Sequence variants of an antibody Fv against a SUI1 domain-containing protein

The target was a SUI1 domain-containing protein, with the sequence: MKSLEDQLKNLFPDHEPKEVPETEEESTIWMQDDPLICKYEKRKGKPITIIEGYTGADSDFKILAKEIKQLLSVGGSFKNEQIIIQGDYRDKIMQFLKDKGFKVKRVGG

The starting Fv, numbered sequentially along each chain, was: VH: QVQLVQSGAEVKKPGASVKVSCKAFGYTFTSDRIHWVRQAPGQGLEWVGWIIAETGRTKYAQKFQGRVTMTRDTSISTAYMELSRLRSDDTAVYYCARLDITEDDDHLDVWGQGTMVTVSS VL: DIQMTQSPSSVSASVGDRVTIACRASQDIDNAVNWYQQRPGKAPQLLIYAASKLQSGVPSRFSGSGSGTDFTLTINSLQPEDFATYYCQQTYTISETFGGGTKLEIK

Predicted starting complex, target first:
Amino acid sequence: MKSLEDQLKNLFPDHEPKEVPETEEESTIWMQDDPLICKYEKRKGKPITIIEGYTGADSDFKILAKEIKQLLSVGGSFKNEQIIIQGDYRDKIMQFLKDKGFKVKRVGG
Amino acid sequence: QVQLVQSGAEVKKPGASVKVSCKAFGYTFTSDRIHWVRQAPGQGLEWVGWIIAETGRTKYAQKFQGRVTMTRDTSISTAYMELSRLRSDDTAVYYCARLDITEDDDHLDVWGQGTMVTVSS
Amino acid sequence: DIQMTQSPSSVSASVGDRVTIACRASQDIDNAVNWYQQRPGKAPQLLIYAASKLQSGVPSRFSGSGSGTDFTLTINSLQPEDFATYYCQQTYTISETFGGGTKLEIK
């Protein structure tokens, strides 16, 4: 019994799929070559984690911010080209960014 | 024991394609970023690109854009590199090497044995 | 792309010598440099990562140093098995690159 894919090939034998745009897989968030910066600060005694240094579109960085907040189920904001996350989440955030293929530089104590 | 085992040597004609495999043993493949590095006879190491095993996301060196495709099959812990429109100067040993993305510092700590690809008319 | 320039391209030395190999990055890359040894006919092997951290199982006669743009690999008291080619690699950007290599030969 022929699969659906085999049937489609038989019906359109000369059809050449227009390239998937590449020989590389694309991300929905533009991937810069240089590292992102992941910083720790205390503000009024409360730890925060800051991600900055993104050189792509703010809309892409805001998507990243949403994903981080969903991952951690924590509060945070996007302000002045920085993602600001409540709590000390450097390790989890850095691993998440590295899993996406970013290079990440840890800053601060 | 952590190990990367590559497919055997290939002889190809100009204009053909080659697909090299790299199978992981002894660990959880999905934590890897697999790099491909080639070395022409008598020459240095040349980075071709990488693939993230879990997501399939890739990055290719500019020189290989449009000719290289990296894929993986997580069900058999195997990464692949395909190079198309082969030329004689693509003759090289092709290595896969892994980086454990859970480590703090990026480094290629396990290398495959290499796959010789010879392109001759 | 970051260019990694190794020097010298080759060096002749005797067993027992100290050898220093240099690698210069085209921009500041913090400590994001690895060093690899490749013996003839073999795959490369990691020696040093993060400029100065010794990989498990690597003899202590190997050491790395540097930060920013200038990095060195030092081999104290060369052994016969150390005659190989050495490569630096930058890992600062996602488009990683290798130096051109330094061949260490028996004098």

All structures and binding effects were predicted by a model, and experiments might show otherwise.

The first step, heavy-chain R to Y at position 57, was predicted to destabilize the complex. In CDR-H2, R57 had rested against target S27 and M31 and hydrogen-bonded to the backbone of target K100. The variant could not be placed reliably, so the loss of that bond was only a possible explanation.

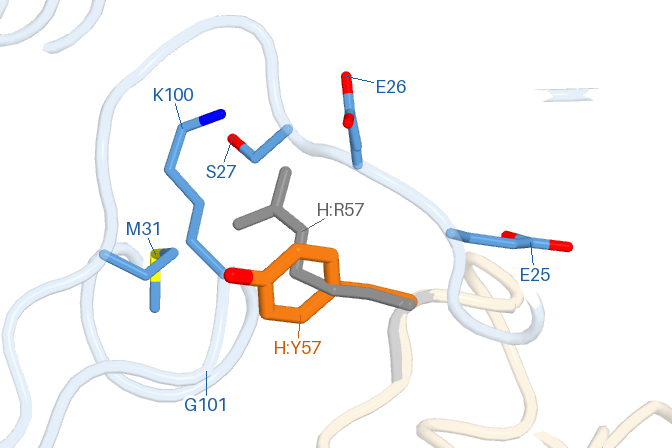
Heavy-chain R to Y at position 57, overlaid on the earlier pose near target S27, M31 and K100, with the old side chain gray, the new orange and the target blue. These views use one predicted model apiece and draw its polar contacts as dashes; some don't hold up in repeat predictions, and the text doesn't count them.

The second step combined heavy-chain R to H at position 33 and R to L at position 57 with light-chain T to D at position 91, and predicted affinity fell sharply. Heavy-chain R33 had sat near the like-charged target K103, to which light-chain T91 made a backbone hydrogen bond. No dependable pose emerged, and any relief of repulsion was apparently outweighed.

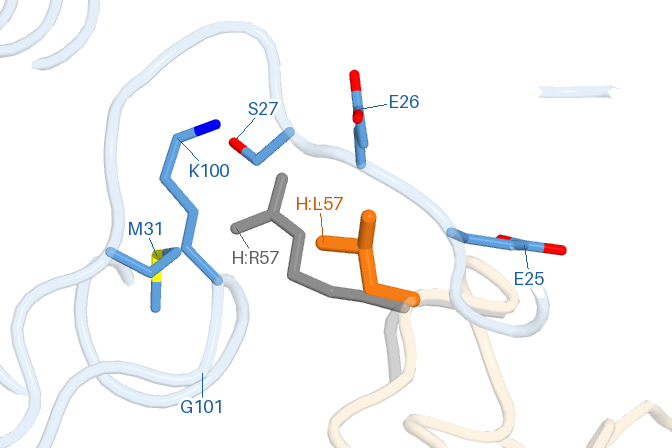
Heavy-chain R to L at position 57, overlaid on the earlier pose near target S27, M31 and K100.

Heavy-chain E to V at position 103 and D to E at position 106, with light-chain I to V at position 94, outperformed the start in silico and became the running best. In CDR-H3, E103 had only grazed target K98, whereas V103 made a backbone hydrogen bond to it and neighbouring D104 gained a salt bridge with it. Heavy-chain E106 kept the salt bridge to target K103, and light-chain V94 kept the backbone bonds to target D33. Better engagement of target K98 may have explained the gain, though no mutation was isolated.

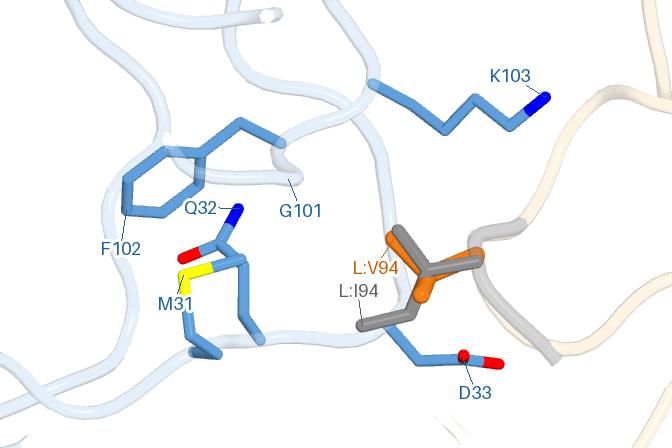
Light-chain I to V at position 94, beside target D33 and K103.

Light-chain Y to R at position 92 was expected to give a much weaker binder. This CDR-L3 tyrosine had lain against target P35, and the variant had no trustworthy pose. Aromatic rings pair well with proline, and a flexible cation near target K105 was probably a poor substitute.

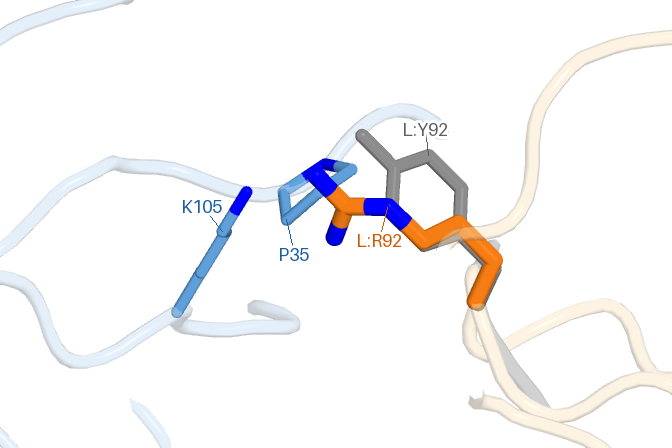
Light-chain Y to R at position 92, overlaid on the earlier pose near target P35 and K105.

With heavy-chain R to V at position 33 and I to Y at position 52, plus light-chain D to E at position 30, the design greatly underperformed in silico. Heavy-chain I52 had contacted target D99, and D30 in CDR-L1 had formed a salt bridge with target K105. Larger side chains might have disturbed either site, but the variant's placement was too uncertain to tell.

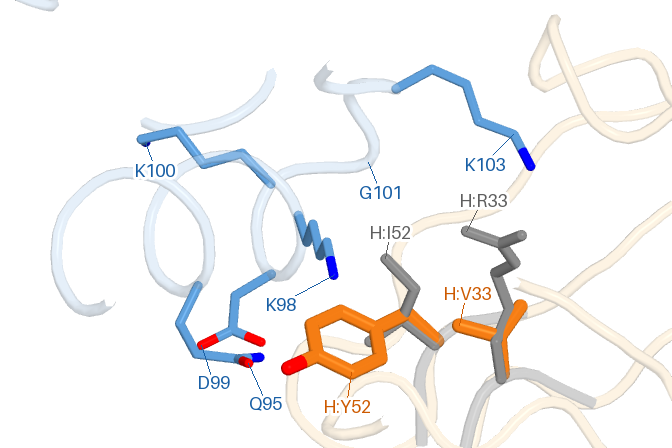
Heavy-chain I to Y at position 52 and R to V at position 33, overlaid on the earlier pose near target D99 and K103.

Heavy-chain R to Y at position 57, now made in the running best, was predicted to destabilize the complex severely. Here R57 had touched target M31 and hydrogen-bonded to the backbones of target E26 and K100. Again no reliable pose resulted; a rigid phenol presumably could not replace arginine's reach and multiple donors.

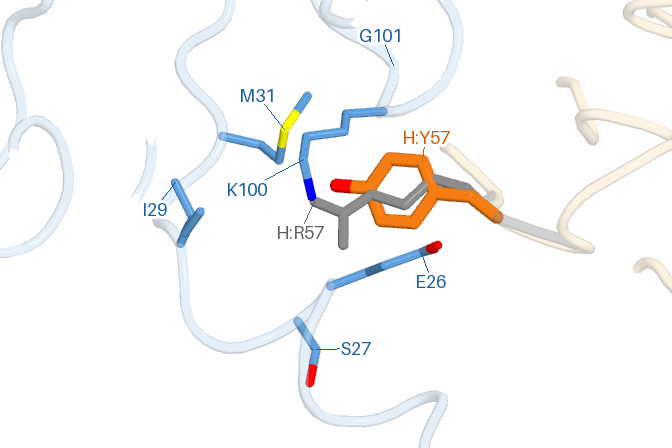
Heavy-chain R to Y at position 57, overlaid on the earlier pose near target E26, M31 and K100.

The next step joined heavy-chain R to S at position 57 and T to S at position 102 to light-chain T to Q at position 93, and predicted affinity fell steeply. The short heavy-chain S57 lost both of arginine's hydrogen bonds, while S102 lost threonine's contact with target Q95. Light-chain Q93 added a hydrogen bond to target D34, but the Fv moved, giving up backbone bonds to target K98 and D33 and the salt bridge to target K105.

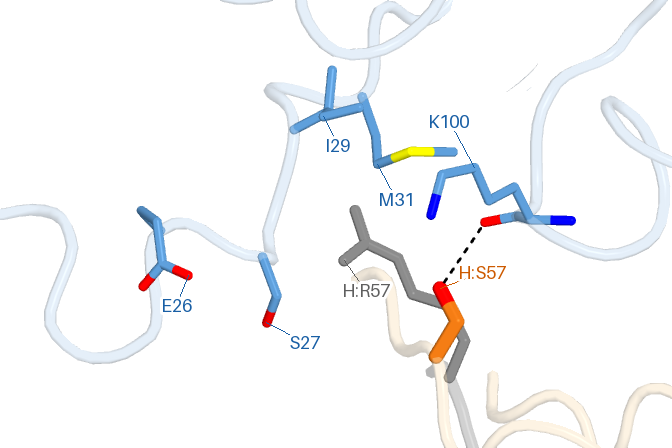
Heavy-chain R to S at position 57, near target E26, M31 and K100.

Light-chain Y to M at position 92 underperformed the running best in silico. Methionine still lay against target P35, although heavy-chain V103 lost its backbone bond to target K98. The penalty was smaller than with arginine, suggesting that a nonpolar chain partly replaced the ring.

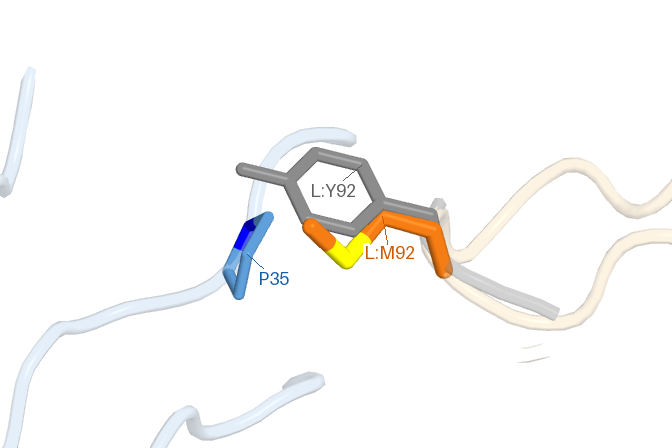
Light-chain Y to M at position 92, beside target P35.

Heavy-chain D to V at position 100 was predicted to stabilize the complex and was carried forward. Neither residue at this CDR-H3 position touched the target consistently, so the effect was probably indirect, perhaps through loop shape or charge. In the altered pose, heavy-chain R33 no longer sat by target K103 and bonded to the backbone of target K98. Heavy-chain T102 gained a backbone bond to that same lysine, and V103 reached target D91. Light-chain D1 also left the like-charged target D33, although heavy-chain D104 lost its salt bridge to target K98.

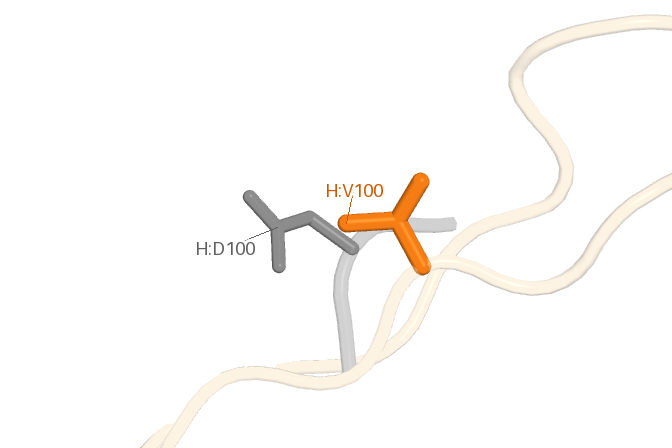
Heavy-chain D to V at position 100, with no target residue near enough to draw.

Heavy-chain G to E at position 56, with light-chain Y to I at position 92 and T to S at position 93, was expected to make a far weaker binder. Heavy-chain position 56 stayed off the interface. Light-chain I92 still met target P35, but S93 only skimmed target D33, where threonine had rested, and light-chain S95 lost its backbone bond there. The repositioned Fv gained a salt bridge from heavy-chain K59 to target D33, which apparently did not compensate.

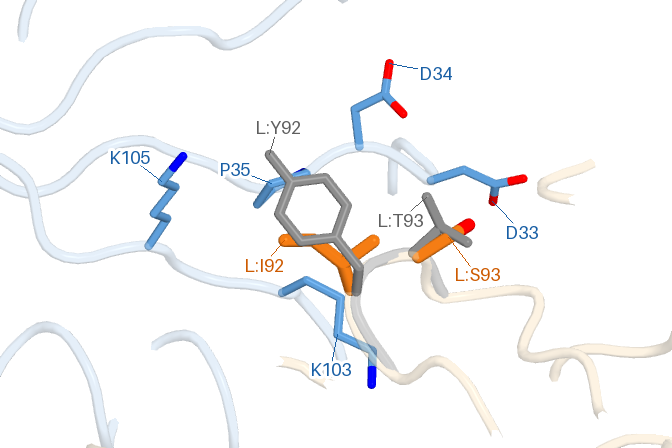
Light-chain Y to I at position 92 and T to S at position 93, near target D33 and P35.

After heavy-chain W to Q at position 50 and T to R at position 55, with light-chain V to K at position 94, predicted affinity fell markedly. Heavy-chain W50 had covered target M31 and G101, while T55 had no lasting contact. Light-chain V94 had bonded backbone to backbone with target D33. Losing the indole or adding a cation near target K103 could have been costly, but no credible pose distinguished these possibilities.

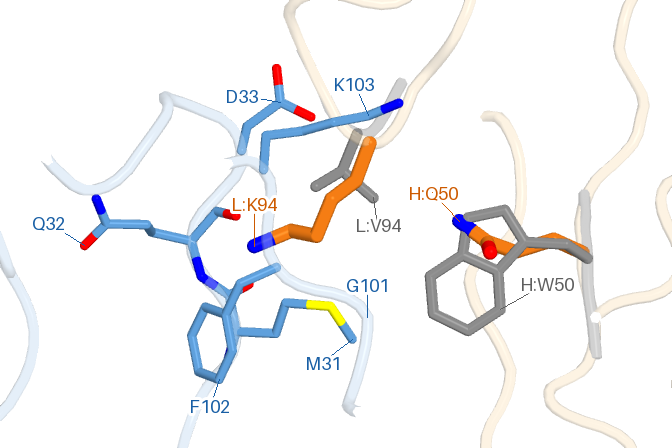
Light-chain V to K at position 94 and heavy-chain W to Q at position 50, overlaid on the earlier pose near target M31, D33 and G101.

The heavy-chain mutations R to L at position 57, T to E at position 102 and V to W at position 103 were predicted to destabilize the complex greatly. As the Fv resettled, its L57 kept contact with target M31 but lacked arginine's bonds to the backbones of target I29 and K100. Heavy-chain E102 lost the backbone bond to target K98, and W103 lost valine's contacts with target M94 and Q95, hinting that this helix suited a compact side chain.

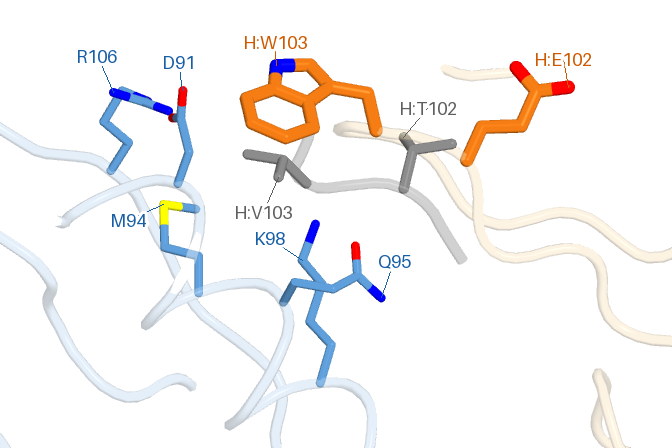
Heavy-chain V to W at position 103 and T to E at position 102, near target D91, M94, Q95 and K98.

A variant with heavy-chain W to M at position 50, K to L at position 59 and D to E at position 105 underperformed in silico by a wide margin. Heavy-chain M50 retained target M31 but lost G101, while the other two positions had been marginal contacts. A change of pose also returned light-chain D1 to the vicinity of target D33. These modest differences did not fully explain the decline.

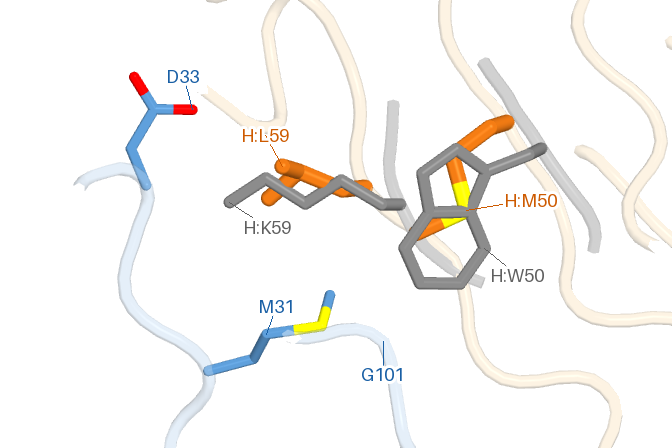
Heavy-chain W to M at position 50 and K to L at position 59, near target M31, D33 and G101.

Heavy-chain I to Q at position 52, with light-chain V to H at position 94 and S to Y at position 95, was expected to yield a much weaker binder. Heavy-chain I52 had leaned on target K100, and both light-chain residues had hydrogen-bonded to target D33. Two rings might have crowded that close approach, although the variant's binding mode remained unresolved.

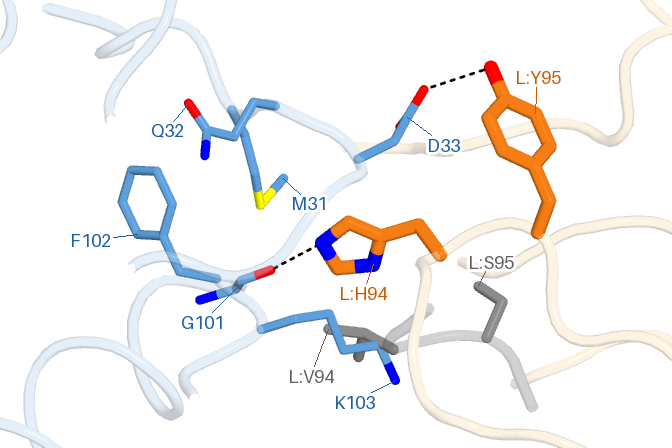
Light-chain V to H at position 94 and S to Y at position 95, near target D33 and K103.

With heavy-chain R to L at position 57 and D to W at position 104, plus light-chain Y to F at position 92, predicted affinity fell. The pose changed, and heavy-chain L57 merely brushed target M31 and K100, without arginine's hydrogen bonds. Heavy-chain W104 lay against target R106 in place of a salt bridge, while light-chain F92 preserved the contact with target P35. The lost polar interactions were a plausible cause.

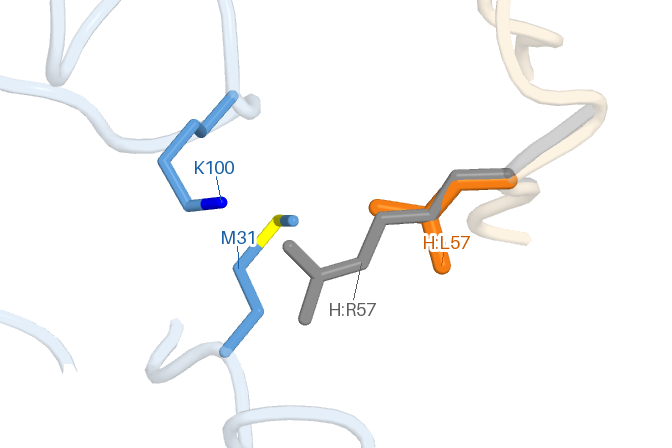
Heavy-chain R to L at position 57, near target M31 and K100, with the old binder overlaid on the new pose.

Heavy-chain R to G at position 33, I to N at position 52 and E to R at position 106 were together predicted to destabilize the complex strongly. Heavy-chain R33 had bonded to the backbone of target K98, and I52 had contacted target K100. Heavy-chain E106 had formed salt bridges with target K98 and K103, so reversing its charge probably introduced repulsion, though no reliable structure showed this.

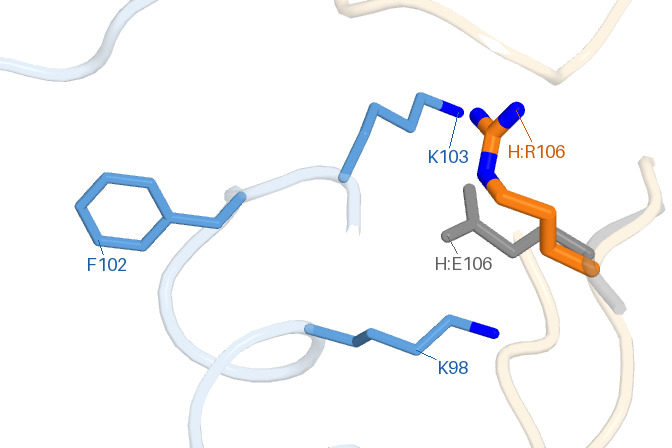
Heavy-chain E to R at position 106, overlaid on the earlier pose near target K98 and K103.

With heavy-chain T to Y at position 55 and H to R at position 107, plus light-chain V to I at position 94, predicted affinity rose, giving a new running best. Light-chain I94 kept its bonds to target D33 and added contacts with target M31 and K103. Heavy-chain Y55 lightly touched target D99, while position 107 still made no persistent contact. The added packing may have outweighed the costs of an adjusted pose, in which heavy-chain R57 lost its bond to target I29 and approached the positive charge of target K100.

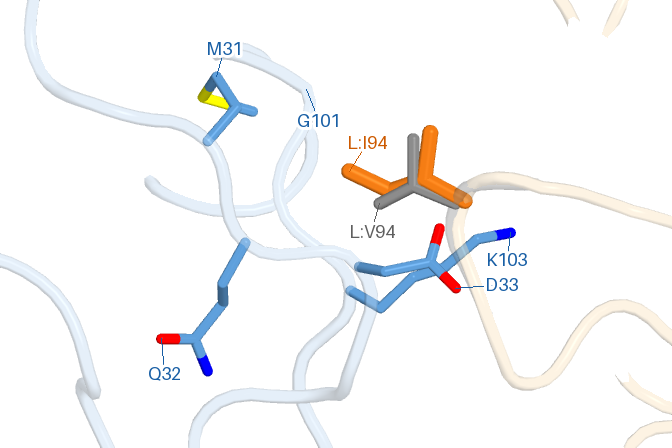
Light-chain V to I at position 94, near target M31, D33 and K103.

This design was the best overall and far outperformed the start in silico. It carried heavy-chain Y55, V100, V103, E106 and R107, with the light chain back at its starting sequence: VH: QVQLVQSGAEVKKPGASVKVSCKAFGYTFTSDRIHWVRQAPGQGLEWVGWIIAEYGRTKYAQKFQGRVTMTRDTSISTAYMELSRLRSDDTAVYYCARLVITVDDERLDVWGQGTMVTVSS VL: DIQMTQSPSSVSASVGDRVTIACRASQDIDNAVNWYQQRPGKAPQLLIYAASKLQSGVPSRFSGSGSGTDFTLTINSLQPEDFATYYCQQTYTISETFGGGTKLEIK

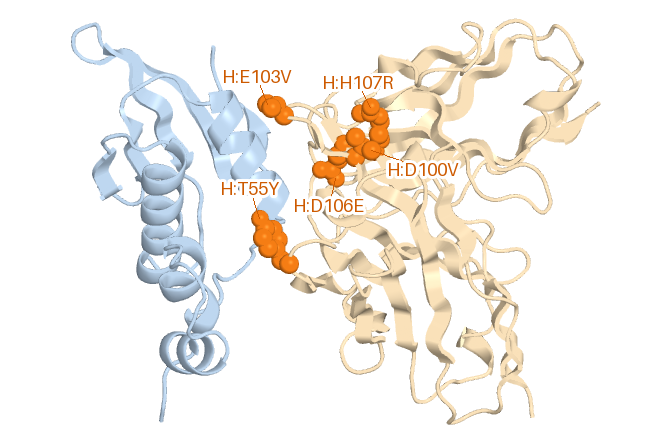
The whole final complex, with the target pale blue, the binder pale orange and side chains differing from the start as orange spheres.

In the light chain, the predictions favored a CDR-L3 lying closely along the target loop from M31 to P35. This meant an aromatic residue at position 92, ideally tyrosine, followed by T93, a branched aliphatic residue at 94 and a small S95 to hold target D33. They also favored acids opposite the target's basic residues: heavy-chain E106 and light-chain E96 at K103, light-chain D30 at K105, and heavy-chain D104 at R106.

In the heavy chain, they favored arginine at position 57 to bond with the target backbone, hydrophobic W50 and I52 against target G101 and K100, and valine over aspartate at position 100. Heavy-chain R33, T102 and a compact V103 engaged the target helix around K98. The changes to avoid were replacing heavy-chain R57, removing the ring at light-chain position 92 and, less certainly, shrinking heavy-chain W50, reversing the charge at heavy-chain position 106 or putting rings or cations at light-chain positions 94 and 95. Only heavy-chain positions 57 and 100 and light-chain position 92 were varied alone, so the other preferences rested on combined mutations and modelled contacts.